Side-chain requirements of a minibinder against a Rhynchospora dirigent protein

The target was a dirigent protein from Rhynchospora, or possibly one domain of it, with the sequence: MSTFTTTVVENKLELVLYLHHIYNGDNATQKIVVQPNGVNSFGSIVAQDWPCYNNLDVSGAKLIARAQGTHTMTSKSGALSWYNSFSLLFQDGSRFPGSTLEVKGINVTEGEWSIVGGTGEFTNAQGTIYKSTVKTMANVDIVKITIHATYKPTKAGN

The starting design was a minibinder of 67 residues: SIIGAYEFFPQRELTIHRDKDGNVLSIKLTVTYINEDGEEVTKVIELDADNPDDVELIEEILEEFRR

Here is the predicted structure of the unmutated complex.
Amino acid sequence: MSTFTTTVVENKLELVLYLHHIYNGDNATQKIVVQPNGVNSFGSIVAQDWPCYNNLDVSGAKLIARAQGTHTMTSKSGALSWYNSFSLLFQDGSRFPGSTLEVKGINVTEGEWSIVGGTGEFTNAQGTIYKSTVKTMANVDIVKITIHATYKPTKAGN
Amino acid sequence: SIIGAYEFFPQRELTIHRDKDGNVLSIKLTVTYINEDGEEVTKVIELDADNPDDVELIEEILEEFRR
């Protein structure tokens, strides 16, 4: 090419998913892997694989992403403070299979997690995930996550 | 409006093409929703800043994503 025309591409994603947090049993979506001093003790580590669906109440909802990572009990002083670090791995039912958003934050009942990176389609991603527990049962929390991400193509010409 | 028709969908993706000075050249809005038959449908809206008929809708879409 003898002429270079440069455009800047800015991608924004808005996506709502419903994350299934199942504490125990054969269908559990997490497992305690370190527990130093009993239930919810400081230094406990939990591995998770939380499925995220595109609808709360619709029969035939699709699996869009899996939140795969860990959360660690990082408070010495009574109040629970679960530090969450995970990849939000997009599945074959999504428009972005195999891509990830990389997520960190403290688990609170209502609040947000930070998008600190991404892979594949979401390379150089940043943004926020707002989370709110929308359904609680004896063994299950269903969490609405509202994803606001910005990301850029990794290479010109794609 | 076309934006109003897509407000209830679970996924929206906006691609903005700008020149180096930050001027918008074009936008692409991709909306994914579930139709009445339970099927996932994707609609794509492409607008060009050089088309006078598109300019107002481009501004409206960009404002929607600033909130």

The site lay along a strand near the target's N-terminus. The binder's first strand and the preceding loop ran antiparallel to it, with binder P10, R12, L14, I16 and R18 making backbone hydrogen bonds to target V16, E14, K12, E10 and V8, respectively. Beside this pairing, the target presented the nonpolar L13, L15 and F96 and the basic K62 and R95. All structures and effects reported here were predicted by a structural model and, although plausible, have not been verified by experiment. Each mutant was built on and compared with the best design so far, called the template. Residues belong to the binder unless assigned to the target.

The first mutant, P10F, replaced the loop proline whose backbone bonded to target V16. It was a far poorer predicted binder and could not be placed reliably on the target. Proline restricts the backbone, and may have held the entrance to the strand in a shape suited to pairing.

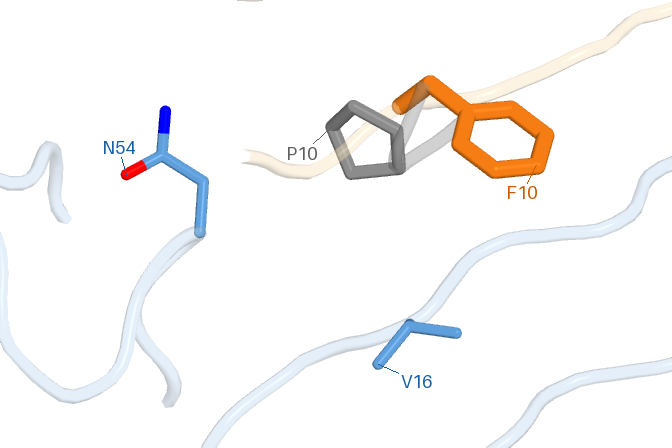
P10F superposed on the template near target V16 and N54, with the old side chain in gray, the new one in orange and target residues in blue. Each close-up shows one of several predicted models, with close polar atoms joined by dashes; some don't hold up in repeat predictions, and the text doesn't count them.

I16V shortened a first-strand residue that both paired with target E10 and rested against it. The mutation was predicted to be severely damaging, and no dependable binding arrangement emerged. The missing methyl group may have supported local packing, although the contacts hardly explained so large an effect.

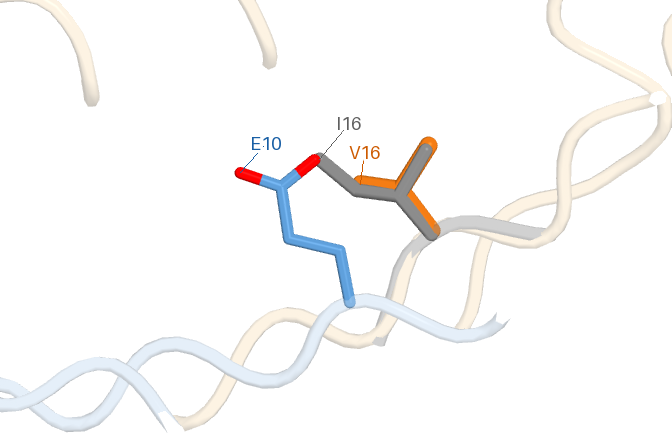
I16V superposed on the template beside target E10.

Further along the strand, R18L removed an arginine that bonded to the backbone of target V8 and formed a salt bridge with target E10. This was predicted to be very harmful, leaving the binder's position uncertain. A branched, nonpolar side chain was probably a poor substitute for a long, charged one beside this acidic residue.

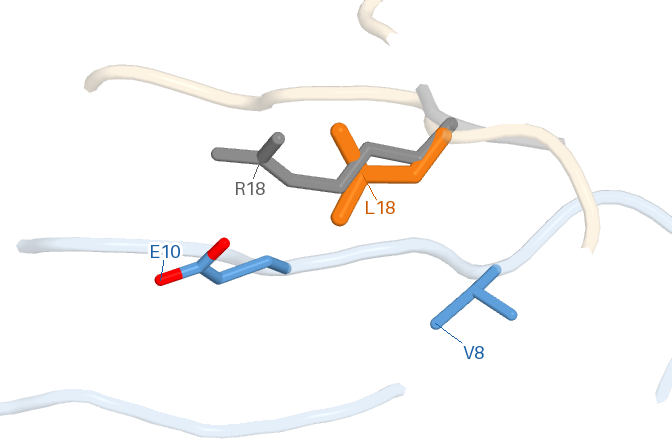
R18L superposed on the template near target V8 and E10.

The next mutant combined Q11E and H17K in the first strand with T32I and I34N in the second. Q11 had lain against target L13 and L15, whereas H17 only grazed target T7, V8 and V9, T32 target R95, and I34 target N54. The combination was a better predicted binder and became the template. E11 retained the leucine contacts and added a salt bridge to target R95, while K17 settled against target V9. I32 and N34 remained peripheral, near target R95 and N55. Elsewhere, I16 gained contact with target K12 and R18 lost its salt bridge. The new charge pair was a plausible source of the gain, but no mutation was tested alone.

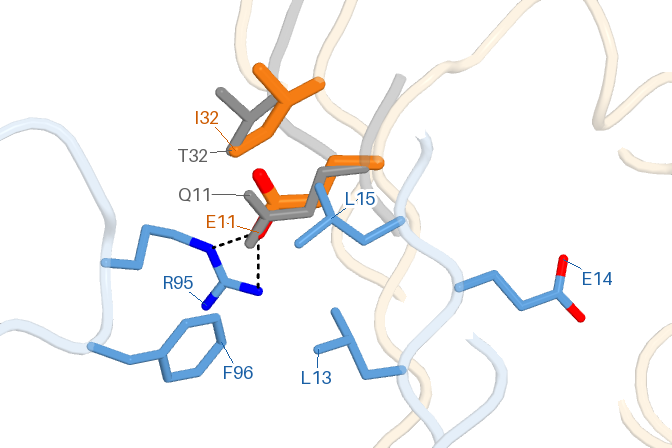
Q11E and T32I with target L13, L15, R95 and F96.

E11L, L25R, E40Q and F65Y were then introduced together. Besides the contacts of E11, these positions supplied a faint touch from L25 to target T7, a salt bridge from third-strand E40 to target K62, and packing of second-helix F65 against target K12 and E14. The set was predicted to be strongly deleterious, with no trustworthy model of the complex. Neutralizing acids that faced basic target residues may have contributed, though the blame could not be apportioned.

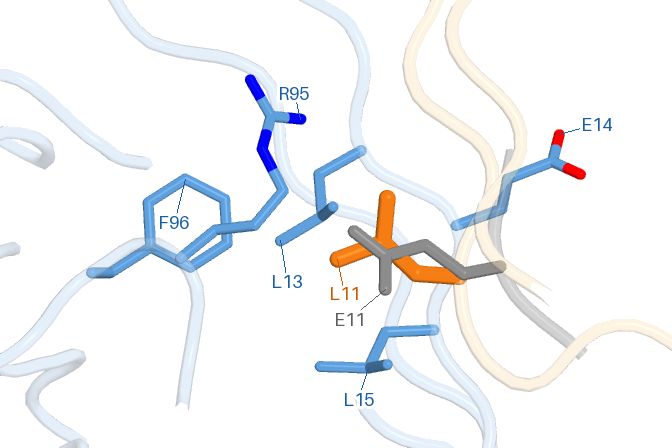
E11L with target L13, L15, R95 and F96.

Y6F removed a hydroxyl group from a first-helix residue that had no persistent contact with the target. It was predicted to be neutral, and the template was retained. F6 also stayed clear of the target, suggesting that the hydroxyl mattered little.

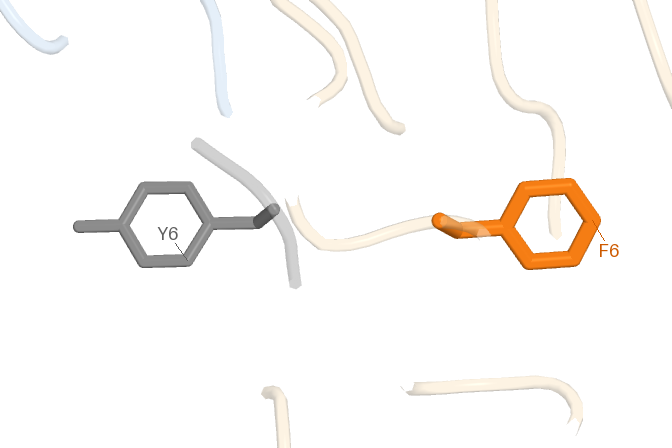
Y6F with the template superposed on the mutant and no target residue close enough to show.

In the N-terminal loop, I2S put a small polar residue in place of an isoleucine that likewise lay off the interface. The mutation was predicted to be advantageous and was carried forward. S2 made no lasting target contact, and R12 ceased to pack against target E14, so the contacts did not explain the gain. Removing a hydrophobic side chain from a possibly exposed loop may have suited the binder itself.

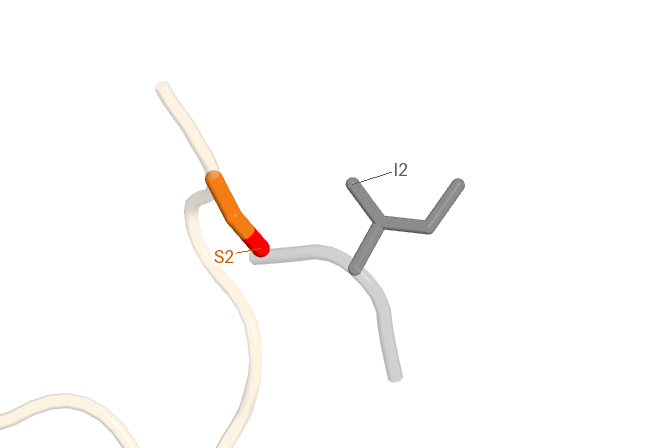
I2S with the template superposed on the mutant and no target residue close enough to show.

P10F was tried again on this template, where the proline still bonded to target V16. The result was a poorer predicted binder. It sat differently on the target, with the backbone of F10 bonding to target K12. This shift was consistent with proline helping to set the alignment of the paired strands.

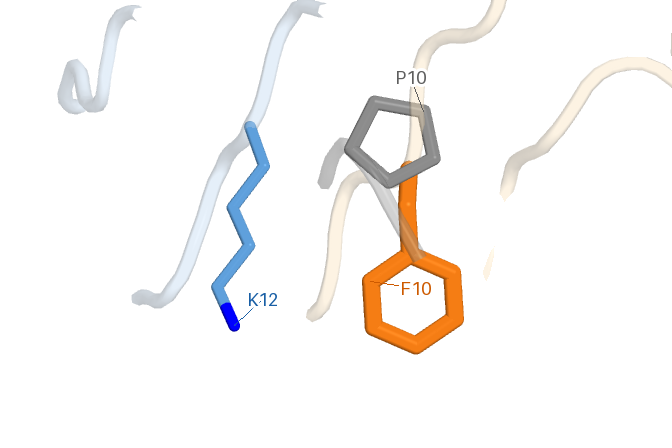
P10F near target K12, with the template superposed on the mutant.

T15N altered a first-strand threonine that hydrogen-bonded to target N11. Predicted to be beneficial, it was incorporated into the template. N15 kept the hydrogen bond and also packed against target N11, perhaps because its amide reached further than the threonine hydroxyl. Packing between E13 and target F96 and the salt bridge between R18 and target E10 both returned, while I16 lost contact with target K12.

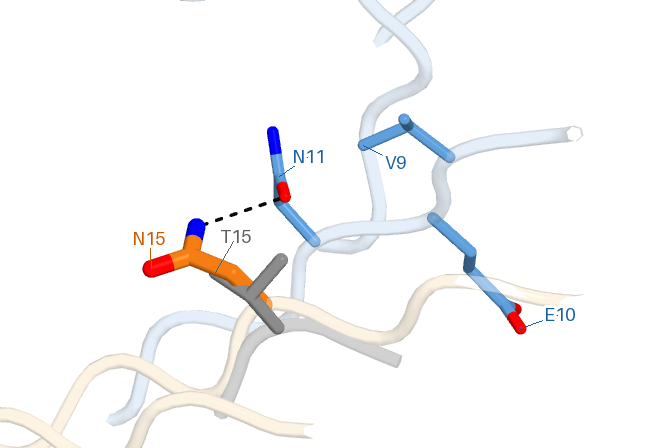
T15N with target V9, E10 and N11.

I16Y placed an aromatic ring at a position that now engaged the target through its backbone bond to target E10. The mutant was a much poorer predicted binder. Y16 nevertheless kept that bond and added hydrogen bonding and packing with target E10, while K17 gained contact with target V9. These contacts did not account for the loss. Since the smaller valine had also fared badly, the position may depend on the particular size and shape of isoleucine.

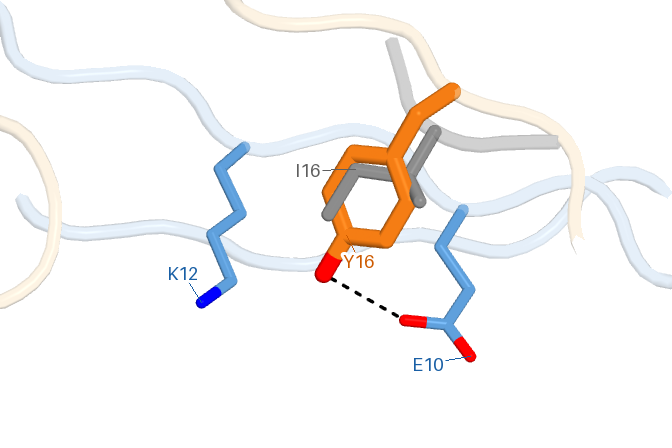
I16Y with target E10 and K12.

Another mutant carried K17Y, T30R, I32K and E40D. In the template, K17 rested on target T7, T30 brushed target R95, I32 packed against that same arginine, and E40 paired with target K62. Together the mutations were predicted to be highly damaging. Y17 touched target T7 and V9, but R30 brought a positive charge against target R95, and K32 and D40 made no sustained contact. E11 lost its packing with target L13, and E13 with target R95 and F96, although R12, L14 and I16 gained some along the strand. Repulsion around target R95 and the shorter reach of aspartate were likely causes, but could not be separated.

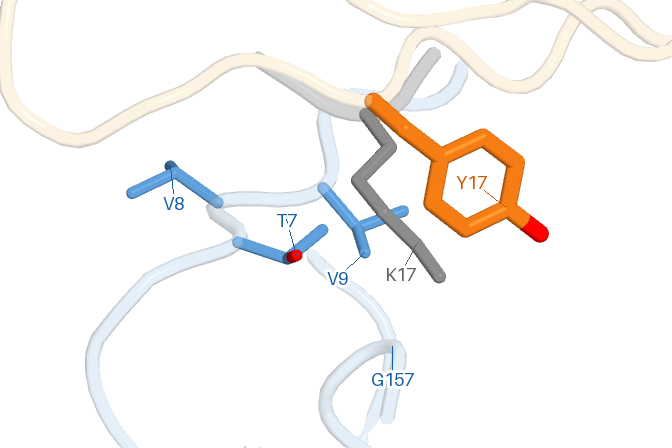
K17Y with target T7, V8, V9 and G157.

L14K introduced a charge in the middle of the first strand, where leucine paired with the backbone of target K12. It was predicted to be very harmful, and the binder found no well-defined position. The leucine may have provided nonpolar packing that steadied the strand, and a lysine may also have been repelled by target K12.

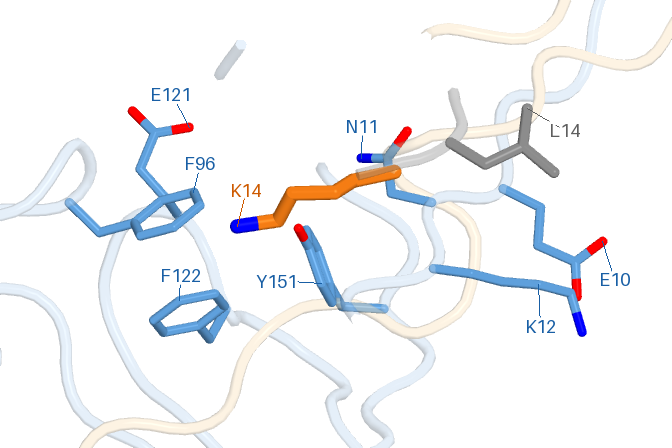
L14K superposed on the template near target E10, N11, K12, F96 and Y151.

E11D shortened the glutamate that lay across target L13 and L15 and paired with target R95. The change was predicted to be strongly deleterious. D11 preserved the salt bridge and the contact with target L15 but no longer reached target L13. New packing of P10 against target V16 and L14 against target K12 did not compensate. Charge alone therefore seemed insufficient, and the extra methylene shared by glutamate and the original glutamine probably helped to cover the leucines.

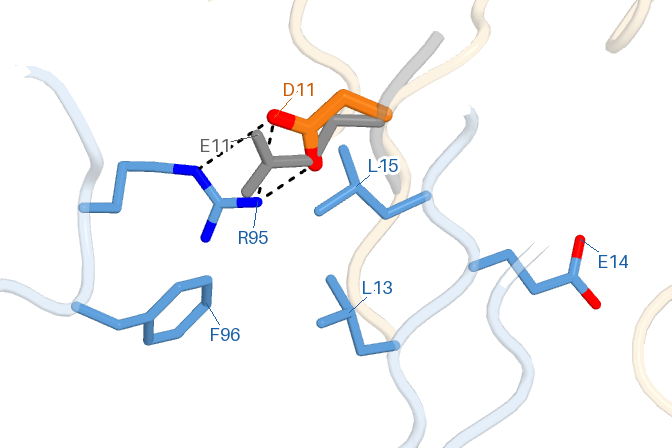
E11D with target L13, L15, R95 and F96.

At the C-terminus, R67Y replaced an arginine that only skimmed target Y130 and H148. It was predicted to be tolerated, without clear benefit, and was not kept. Y67 packed against target K12 and H148 and hydrogen-bonded to the backbone of target L13. R12 regained packing with target E14, while F65 exchanged its own packing there for a backbone hydrogen bond to target K12. These gains may have been offset by the loss of N15 packing with target N11 and of a backbone bond between K20 and target T6.

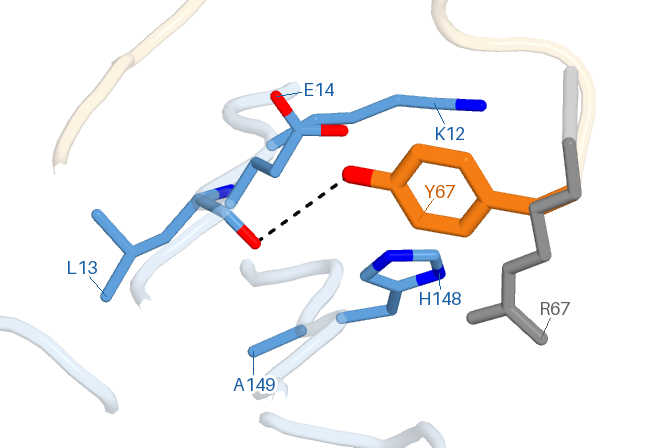
R67Y near target K12, L13, E14 and H148, with the template superposed on the mutant.

E11R reversed the charge of the residue that contacted target L13, L15 and R95. This gave a far poorer predicted binder with no reliable placement. The simplest interpretation was that attraction to target R95 had become repulsion, possibly compounded by the greater bulk of arginine.

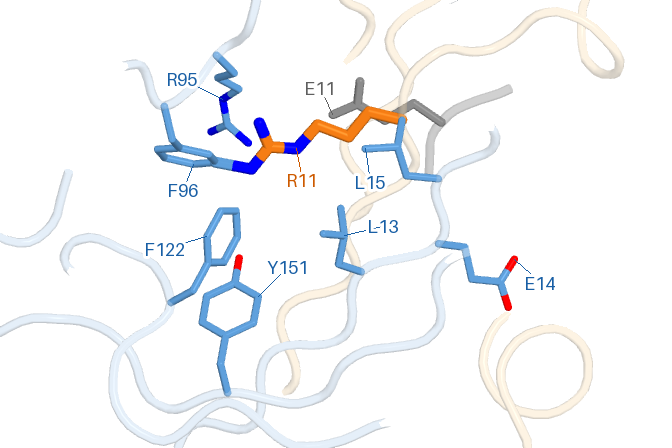
E11R with target L13, L15, R95, F96 and Y151.

E13Y changed the neighbouring glutamate on the same face of the strand, which packed against target R95 and F96, formed a salt bridge with the former and hydrogen-bonded to target Y151. The substitution was predicted to be severely damaging. Y13 made only glancing contact with target K12, R95 and Y151. Although R12, L14 and I16 gained packing, E11 lost it with target L13 and N15 with target N11, and the bond from K20 to target T6 disappeared. An uncharged ring apparently could not reproduce the polar anchoring of the carboxylate.

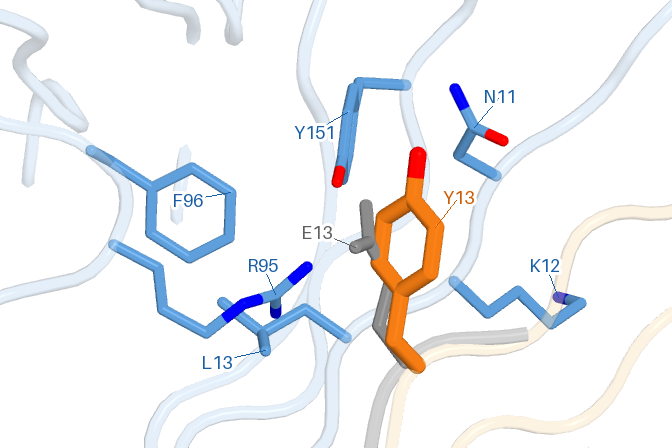
E13Y with target K12, R95, F96 and Y151.

E7R, E11D, K20A and R67K were also combined. E7, in the first helix, had no regular target partner, E11 contacted target L13, L15 and R95, loop residue K20 bonded to the backbone of target T6, and R67 lay loosely by target Y130 and H148. The mutations were predicted to be very harmful as a set. D11 packed only against target L15 and lacked the salt bridge, A20 touched target T6 without the backbone bond, and neither R7 nor K67 engaged the target. P10 gained packing with target V16, but E13 lost it with target R95 and N15 with target N11. Given its effect alone, E11D could have explained much of the decline.

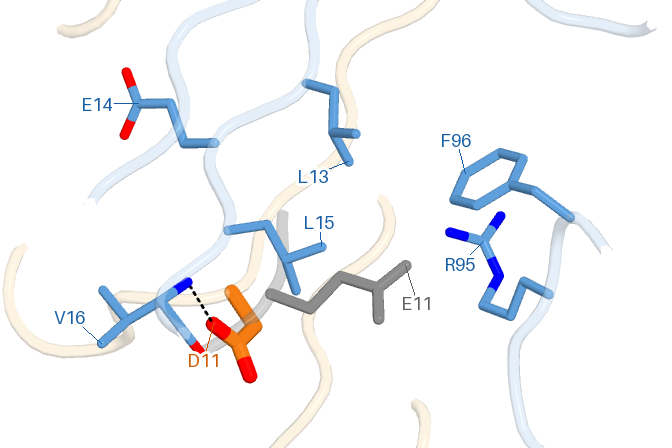
E11D with target L13, L15, V16, R95 and F96.

The best design overall was the template established by T15N, which carried I2S, Q11E, T15N, H17K, T32I and I34N. It was a far better predicted binder than the starting design, and its interface was modelled with confidence. Its sequence was: SSIGAYEFFPERELNIKRDKDGNVLSIKLTVIYNNEDGEEVTKVIELDADNPDDVELIEEILEEFRR

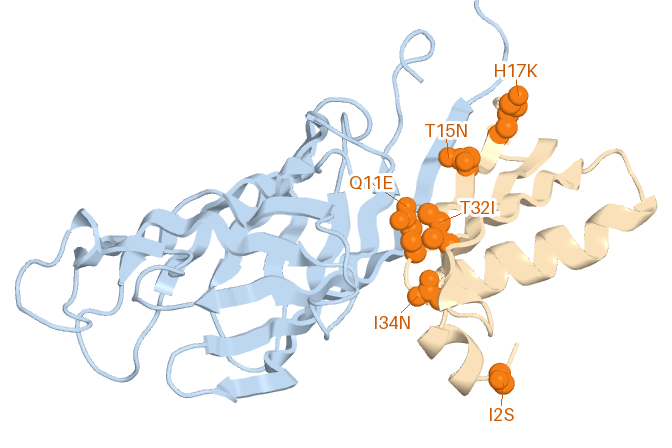
The final complex, with the target in pale blue, the binder in pale orange and side chains that differ from the starting design as orange spheres.

Taken together, the predictions favored a binder that paired its backbone with the target from T6 to V16 and presented acidic side chains to target R95. Glutamate suited position 11, where it also covered target L13 and L15, and position 13, where it reached target F96 and Y151. Among the residues tried, proline was preferred at 10, leucine at 14, asparagine at 15, isoleucine at 16 and arginine at 18, with serine at 2 away from the interface. The modelled interface also drew on salt bridges from R12 to target E14 and from E40 to target K62, and on packing by K17, I32 and F65, although none of these was tested singly.

The predictions argued against shortening E11 or reversing its charge, placing the aromatic residues tried at 10, 13 or 16, trimming I16, putting lysine at 14 or leucine at 18, and, less certainly, adding positive charge near target R95. Additional contacts did not by themselves make a better predicted binder. The favored side chains were those that appeared to preserve the strand pairing while matching the target in both charge and reach.